Side-chain changes in a helical minibinder against a Paenibacillus sigma subunit

The binder covers a surface formed by two parts of the target, an RNA polymerase sigma subunit from Paenibacillus. One is a helical stretch where alanine, tryptophan, leucine and valine lie among basic side chains. The other is a neighboring patch where a loop proline leads into a helix bearing tyrosine, lysine and arginine. The binder is a 65-residue minibinder that meets this surface with two helices. All structures and outcomes described here are computed predictions, and none rests on a binding measurement.

Target sequence: MRLTMERYGGLILRTAFLLLRDRHWAEDVSQEVFIRAFRSIDQLHNRAALRPWLTRITVNECRQRMRKAAWKRLVFGEQAMPELPSTLPGPEASATELTLAADIQSLPYKYREVVVLHYYHDLSIEAICGQLREKPGTIKSRLARARAMLKHKLDGEE

Starting binder sequence: MSEESKELVNLIDEAVGYIVDQVVDIAVEQAKTKPLKEVIKNAIKLFKEQSDVLIKRLEELAKEA

The predicted pose of the binder on its target:
Amino acid sequence: MRLTMERYGGLILRTAFLLLRDRHWAEDVSQEVFIRAFRSIDQLHNRAALRPWLTRITVNECRQRMRKAAWKRLVFGEQAMPELPSTLPGPEASATELTLAADIQSLPYKYREVVVLHYYHDLSIEAICGQLREKPGTIKSRLARARAMLKHKLDGEE
Amino acid sequence: MSEESKELVNLIDEAVGYIVDQVVDIAVEQAKTKPLKEVIKNAIKLFKEQSDVLIKRLEELAKEA
Repeated sequence: MRLTMERYGGLILRTAFLLLRDRHWAEDVSQEVFIRAFRSIDQLHNRAALRPWLTRITVNECRQRMRKAAWKRLVFGEQAMPELPSTLPGPEASATELTLAADIQSLPYKYREVVVLHYYHDLSIEAICGQLREKPGTIKSRLARARAMLKHKLDGEE
Repeated sequence: MSEESKELVNLIDEAVGYIVDQVVDIAVEQAKTKPLKEVIKNAIKLFKEQSDVLIKRLEELAKEA
């Protein structure tokens, strides 16, 4: 398990942060992913499936948190979702990379999922369908709409 | 299309997703140990309860608008 955390911990944390926008939530999700992985890794028959399996756990945890927060906000009037993080970059981080992450985080959650899975995890449409339990037409339309939203934001940054 | 309308639509979408996720997750877990008829009955009950809560809140918001 320790080698798995060292190898995939950064990927899982980055995935969770892109999806949740909140660093504390992303850290909590990363910890829960590895706890669940530790309890269930004996069920994994093929080590090549480890990354997709960890990704699925990560996305499922993030989705649950986002949807529960929306429920609480509508039903109980609880506090709004955290704003995008302050992104004053360090000397070596590019403004473009930080701006792109912020633009992804500004998307509605269901579009963030497909963008992160397709562009950061290099998943095909078919693989995303398996990860999200959605139909290919739904995933294709979400990617197309997400691309349009991101292009519009980039064009609007004149 | 106002930014407030886009935000409300997205919140409704995500909140409906929460209801579906709760119903499905509980049904999957119950299916491991319970007969199918009971799993279906519980899923229907939970879906109705959660939907009624959301509907009531949306009706209140519509009156305030």

Each design is compared with its parent, the best design up to that point, and all changes are made in the binder.

With Glu14Gln, the binder is predicted to hold the target more tightly than the starting design does. On the first helix, glutamate touches the target's Ala70, while glutamine also reaches Arg67 and Tyr109. Elsewhere, binder Glu7 gains a salt bridge to target Arg73, and binder Gln50 and Leu54 lose contact with target Trp71. The neutral amide seems to fit better between the two target patches, despite the positive charges nearby. This design becomes the parent.

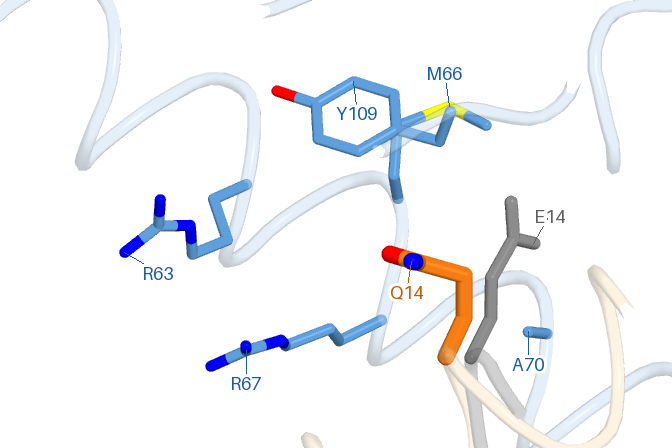
Glu14Gln beside target Arg67, Ala70 and Tyr109, with the old side chain in gray, the new one in orange and target residues in blue. Only one of the repeated predictions is pictured each time, with dashes for its possible hydrogen bonds; the description keeps to bonds found in a majority of the models.

Calculations indicate that Asp13Glu is about neutral toward complex formation. Aspartate only grazes the target's Lys110, whereas the longer glutamate lies against it and forms a salt bridge. The closer contact brings no clear benefit, and the parent is retained.

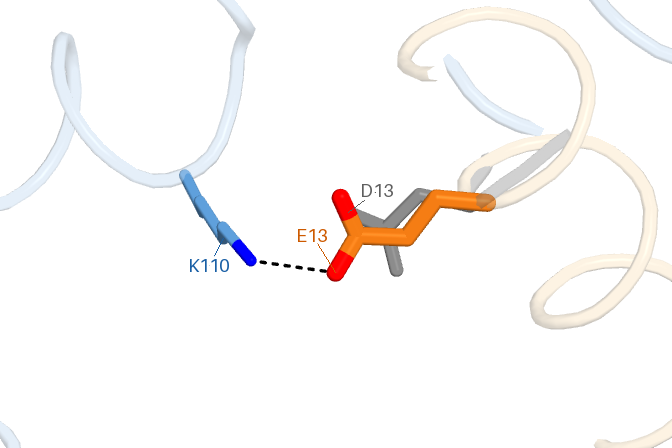
Asp13Glu beside target Lys110.

With Asn10Asp, predicted binding goes up. Both side chains rest on the target's Pro108 and hydrogen-bond to the backbone of its Tyr109, but aspartate adds a salt bridge to target Arg112. The gain plausibly comes from placing a negative charge near a basic patch while preserving the side chain's shape. Asp10 is carried forward with Gln14.

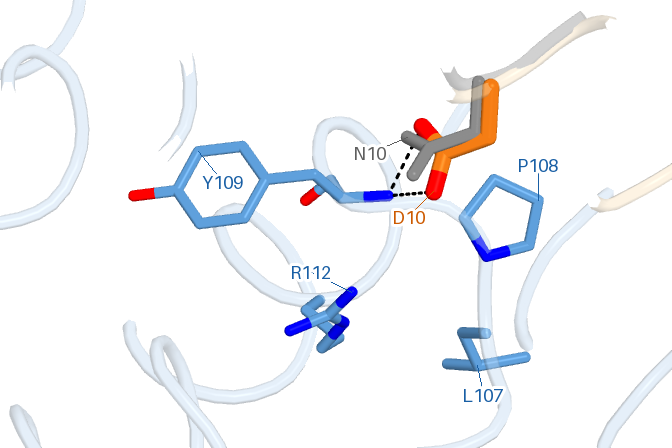
Asn10Asp near target Pro108, Tyr109 and Arg112.

Gly17Trp is expected to leave binding essentially unchanged. Glycine, lacking a side chain, hardly meets the target's Arg67, while tryptophan extends from the first helix to lie against it. Binder Asp13, which pairs with target Lys110 in this parent, loses that salt bridge. The effects may cancel, and the change is not kept.

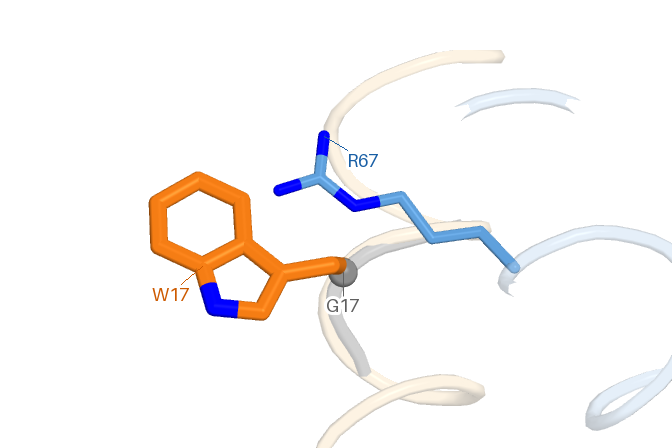
Gly17Trp beside target Arg67.

Against the parent that now carries Asp10, Asp13Glu again ties on predicted affinity. Aspartate already forms the salt bridge with target Lys110, so glutamate adds only some packing against the same residue. Either acid appears adequate, and the parent stands.

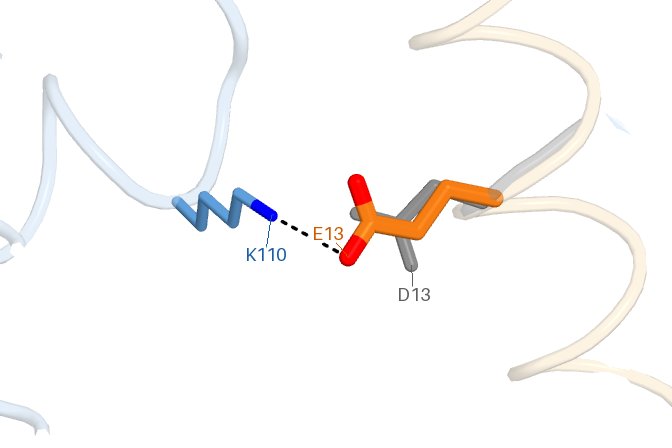
Asp13Glu and the neighboring target Lys110.

The modelled complex with Gln14Glu + Gln50Leu + Lys63Glu is less tightly bound than the parent's. Glu14 forms a salt bridge with target Arg67 and touches Ala70 but leaves Tyr109, while binder Asp10 loses its bonds to the target's Tyr109 backbone and Arg112. On the second helix, Leu50 touches target Trp71 as glutamine does, binder Leu54 regains contact with that ring, and position 63 has no lasting contact in either form. The disturbance around Asp10 is a plausible cause, though no single change can be blamed. None is kept.

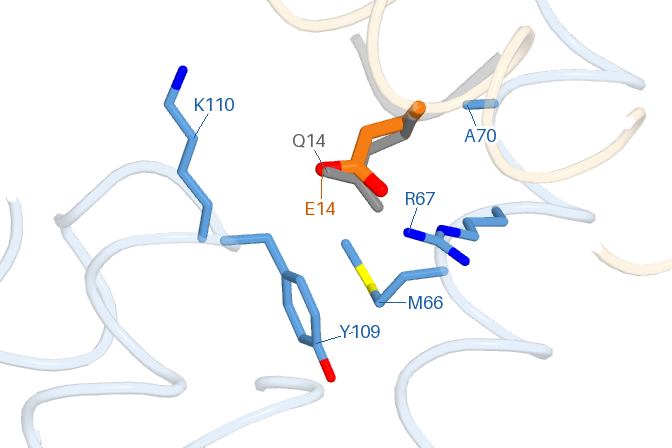
Gln14Glu among target Arg67, Ala70, Tyr109 and Lys110.

Calculations indicate that Asp10Phe + Gln14Tyr + Tyr18Met strongly disfavors complex formation. In the parent, Asp10 bonds to the target's Tyr109 and Arg112, Gln14 touches its Arg67 and Tyr109, and Tyr18 lies across its Arg67, Lys68 and Trp71. The variant cannot be placed reliably on the target, so its contacts are unknown. Replacing all three may remove too much of the first helix's fit, and the design is discarded.

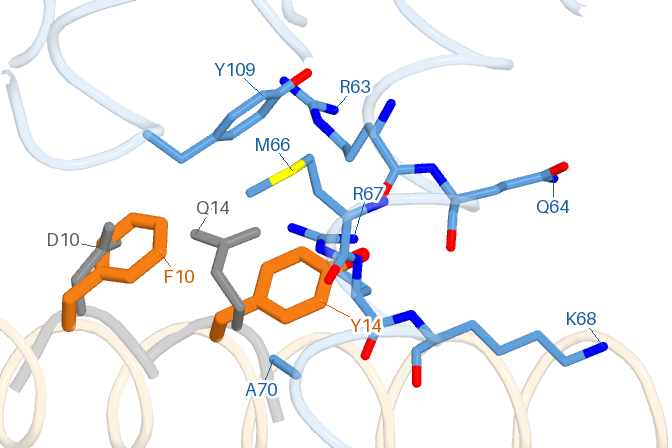
Gln14Tyr and Asp10Phe, with the variant laid onto the parent's pose, shown with target Met66, Arg67, Ala70 and Tyr109.

With Leu11Gln + Tyr18Trp + Leu54Ile, predicted binding goes down sharply. Leu11 spans the target's Ala70, Arg73 and Leu74, but glutamine retains only Leu74. Trp18 and Ile54 keep the partners of the residues they replace, yet binder Ile19 and Val53 both lose target Trp71. A polar residue at 11, a larger ring at 18 or altered branching at 54 could each loosen this hydrophobic cluster. The parent stays.

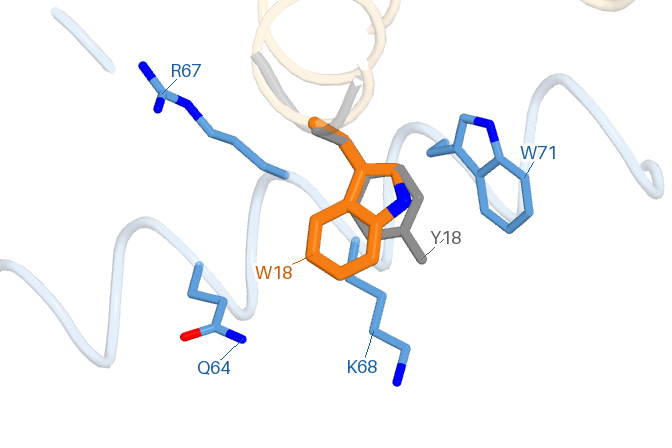
Tyr18Trp beside target Arg67, Lys68 and Trp71.

The expectation for Lys6Tyr is that binding remains much the same. Neither side chain, early in the first helix, makes a stable contact with the target. Binder Leu11 picks up a contact with target Met81 to no evident effect, and the change is dropped.

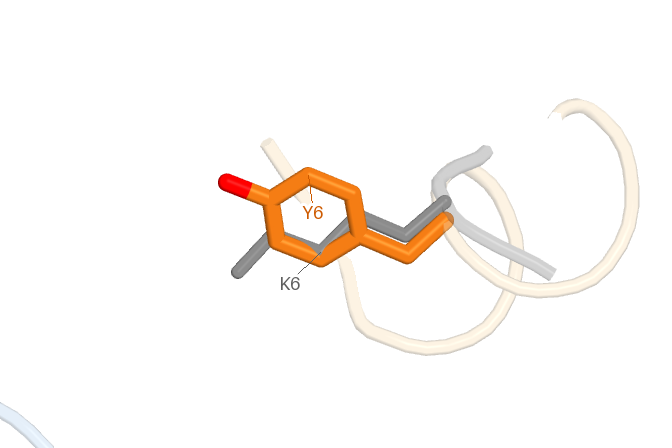
Lys6Tyr, with no target residue close enough to be drawn.

Against the parent, Asp13Glu + Gly17Trp + Gln50Tyr wins on predicted affinity. Glu13 keeps the salt bridge to target Lys110 and adds packing, Trp17 lies against target Arg67, and Tyr50 takes over glutamine's contact with target Trp71. Binder Gln14 gives up Arg67 but stays on the target's Tyr109. The first two changes are each neutral alone, which makes an aromatic pairing of Tyr50 with Trp71 an attractive explanation, but Gln50Tyr is not tested alone and the three may act together. All three enter the new parent.

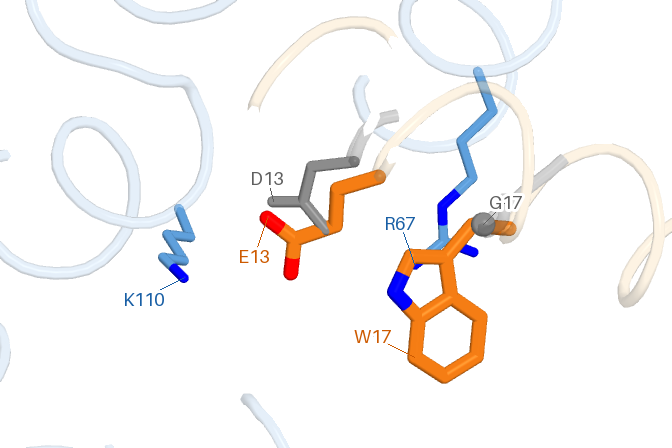
Asp13Glu and Gly17Trp with target Lys110 and Arg67.

The Leu54Glu variant is predicted to bind far less tightly than this parent. Leucine, on the second helix, rests against the target's Leu74, and with glutamate no dependable arrangement of the complex emerges. A carboxylate is costly to remove from water, and a nonpolar neighbor probably offers nothing in return. Leu54 is retained.

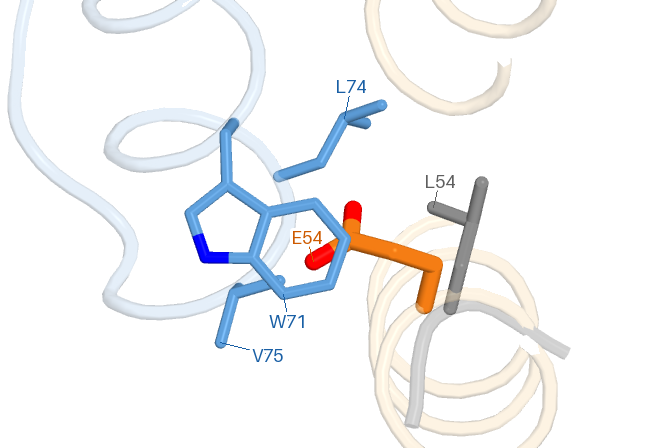
Leu54Glu, with the variant laid onto the parent's pose, near target Trp71, Leu74 and Val75.

By calculation, Ala15Gln heavily disfavors complex formation. The alanine methyl group sits against the target's Ala70 and Trp71, whereas the glutamine variant has no well-defined position on the target. The helices likely approach too closely here to admit a long polar side chain, and alanine stays.

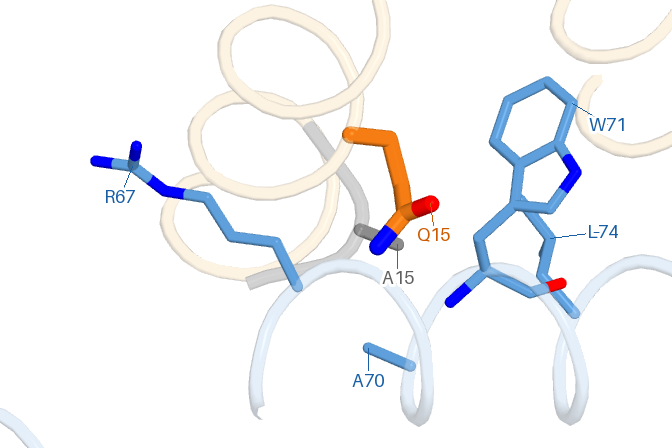
Ala15Gln with target Arg67, Ala70, Trp71 and Leu74.

For Asp10Leu, computed binding falls steeply. Leucine still touches target Pro108, but its side chain cannot hydrogen-bond to the Tyr109 backbone. Binder Gln14 moves from target Tyr109 to Arg67 and Ala70, and binder Ala15 loses Ala70. This suggests that the polar contact at position 10 helps align the first helix in a way that packing alone cannot. The change is rejected.

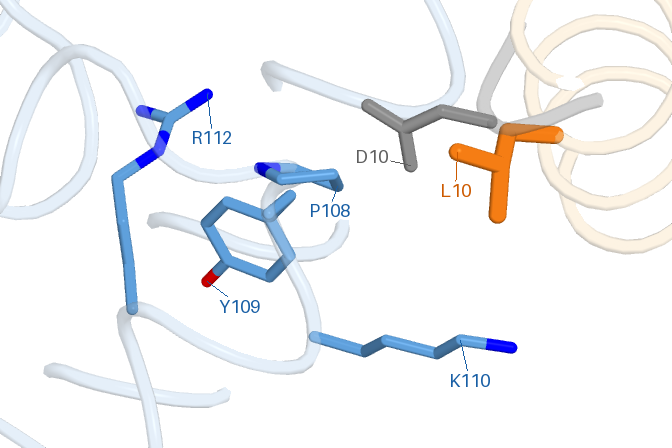
Asp10Leu beside target Pro108, Tyr109, Lys110 and Arg112.

Ala15Asn is expected to weaken binding greatly. Alanine's fit against target Ala70 and Trp71 again gives way to a complex too uncertain to interpret. Even the shorter amide seems too large or too polar for this site, and the parent is unchanged.

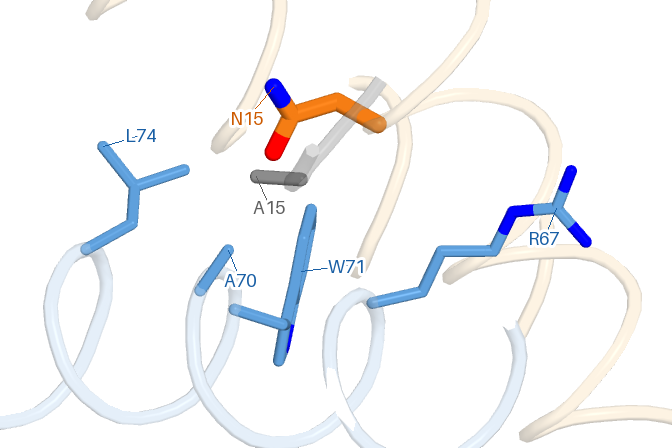
Ala15Asn with target Arg67, Ala70, Trp71 and Leu74.

Against the parent, Gln14Glu loses on predicted affinity by a wide margin. Glutamate exchanges the contact with target Tyr109 for a salt bridge to Arg67 and a contact with Ala70. Binder Asp10 comes away from target Pro108 and the Tyr109 backbone, and binder Glu13 loses its salt bridge to target Lys110. The new ion pair apparently draws the helix away from that patch, costing more than it supplies. Gln14 is kept.

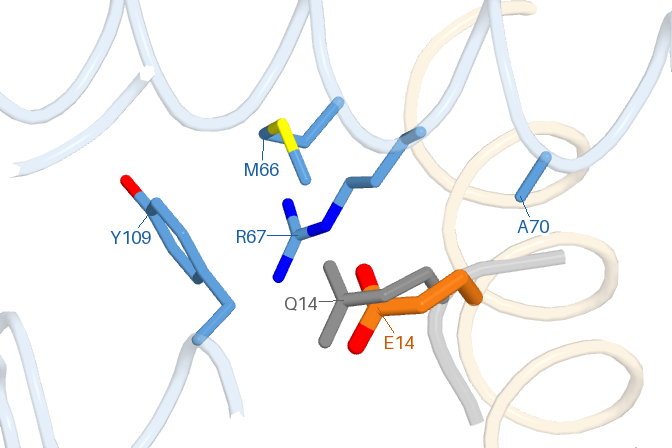
Gln14Glu among target Met66, Arg67, Ala70 and Tyr109.

The complex with Asp10Trp + Glu13Leu + Trp17Tyr is modelled as much weaker than the parent's. Trp10 touches target Met66 and Tyr109 without the backbone hydrogen bond, Leu13 loses hold of target Lys110, and Tyr17 remains on target Arg67. The binder shifts, its Gln14 trading target Tyr109 for Arg67 and its Ala15 leaving target Ala70. Removing two acids that face a basic patch is a likely cause, though the changes are not separated. None is carried forward.

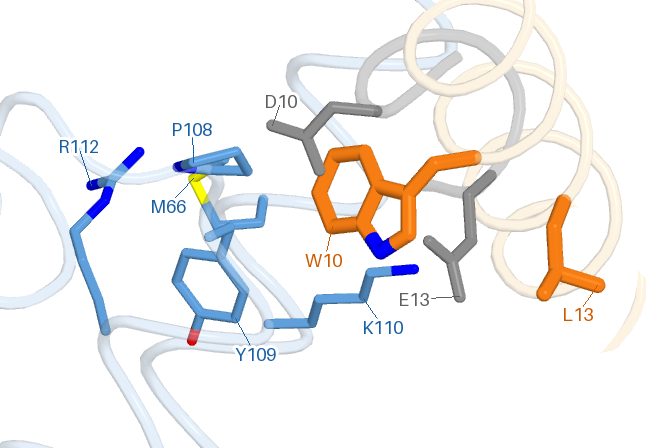
Asp10Trp and Glu13Leu near target Met66, Pro108, Tyr109 and Lys110.

Calculations indicate that Asp10Asn + Gln14Glu + Trp17Gly, which restores three starting residues, strongly disfavors the complex. Asn10 only brushes target Pro108 and Tyr109, and Glu14 again leaves Tyr109 to pair with target Arg67. Gly17 gives up most of the contact with that arginine, and binder Ala15 loses target Ala70. The pattern resembles that of Gln14Glu alone, although the other reversions may contribute. The parent is retained.

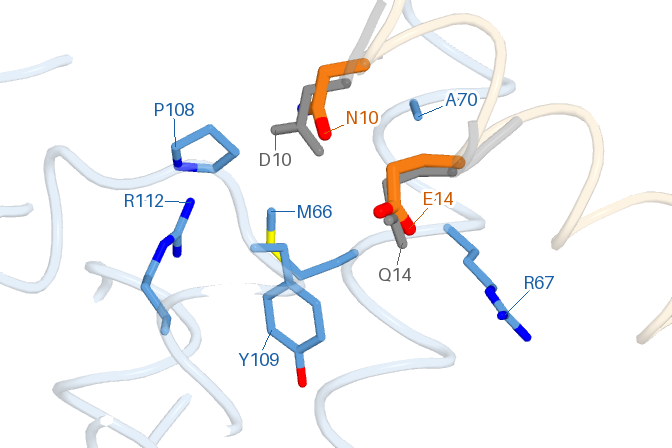
Gln14Glu and Asp10Asn with target Arg67, Ala70, Pro108, Tyr109 and Arg112.

With Gln22Glu, predicted binding stays about where it is. Neither residue at this first-helix position holds a contact with the target, so the added charge presumably has no partner. The change is not adopted.

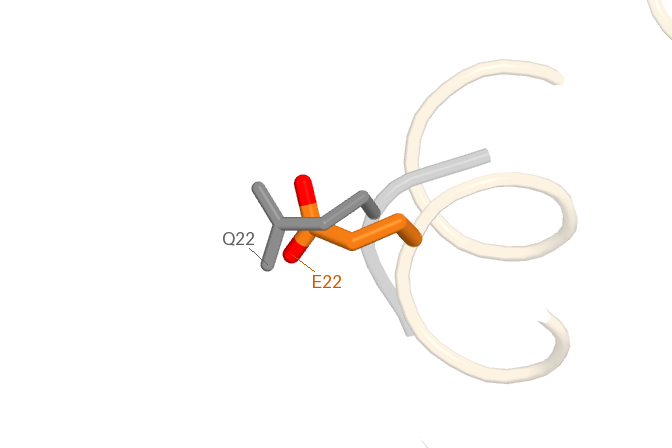
Gln22Glu, with no target residue near enough to appear.

The prediction for Gln14Tyr is that it weakens binding severely. Where glutamine touches only the target's Tyr109, tyrosine also reaches Arg67, Ala70 and Lys110. However, binder Asp10 loses target Pro108 and the hydrogen bond to Tyr109, and binder Ala15 loses target Ala70. The ring seems to act as a wedge, gaining contacts at its neighbors' expense, and it is not kept.

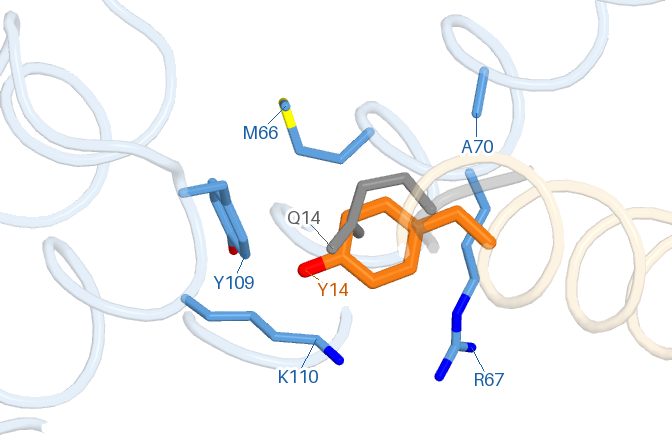
Gln14Tyr among target Arg67, Ala70, Tyr109 and Lys110.

The best design overall carries Asn10Asp + Asp13Glu + Glu14Gln + Gly17Trp + Gln50Tyr. It is predicted to bind far better than the starting design, and its interface is modelled with confidence.

Final binder sequence: MSEESKELVDLIEQAVWYIVDQVVDIAVEQAKTKPLKEVIKNAIKLFKEYSDVLIKRLEELAKEA

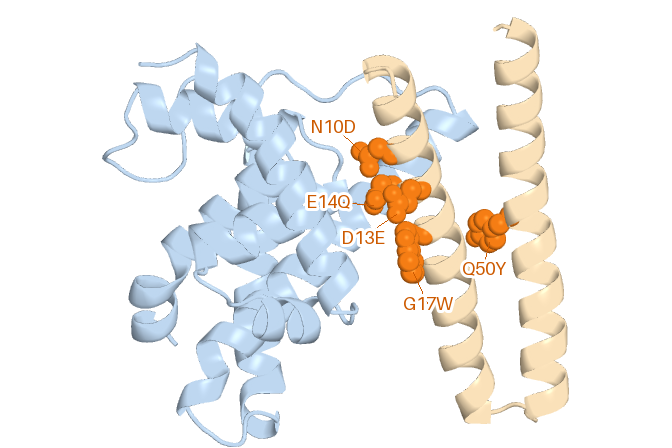
The whole final complex, with the target in pale blue, the binder in pale orange and the side chains that differ from the start as orange spheres.

The predictions favor a binder that holds both target patches at once. At the target's Pro108 to Lys110, they favor aspartate at binder position 10, hydrogen-bonded to the Tyr109 backbone, although its salt bridge to target Arg112 does not persist in the final model. They also favor neutral glutamine at 14, with either acid at 13 to pair with target Lys110. Around the target's Ala70, Trp71, Leu74 and Val75, they favor close nonpolar packing, with a small alanine at binder position 15 and leucine at 54, accompanied by Leu11, Tyr18, Ile19 and Val53. Binder Trp17 and Tyr50 are favored as part of a combination with Glu13. The binder's Asp21 pairs with target Arg67 and its Arg57 bonds to the backbone of target Leu74, but neither is varied.

The changes to avoid, on these predictions, are a hydrophobic residue at binder position 10, glutamate or a bulky ring at 14, a larger polar residue at 15 and an acid at 54. The changes tried at positions 6 and 22 matter little. An added salt bridge or contact appears to help only when the neighboring residues can keep their own hold on the target.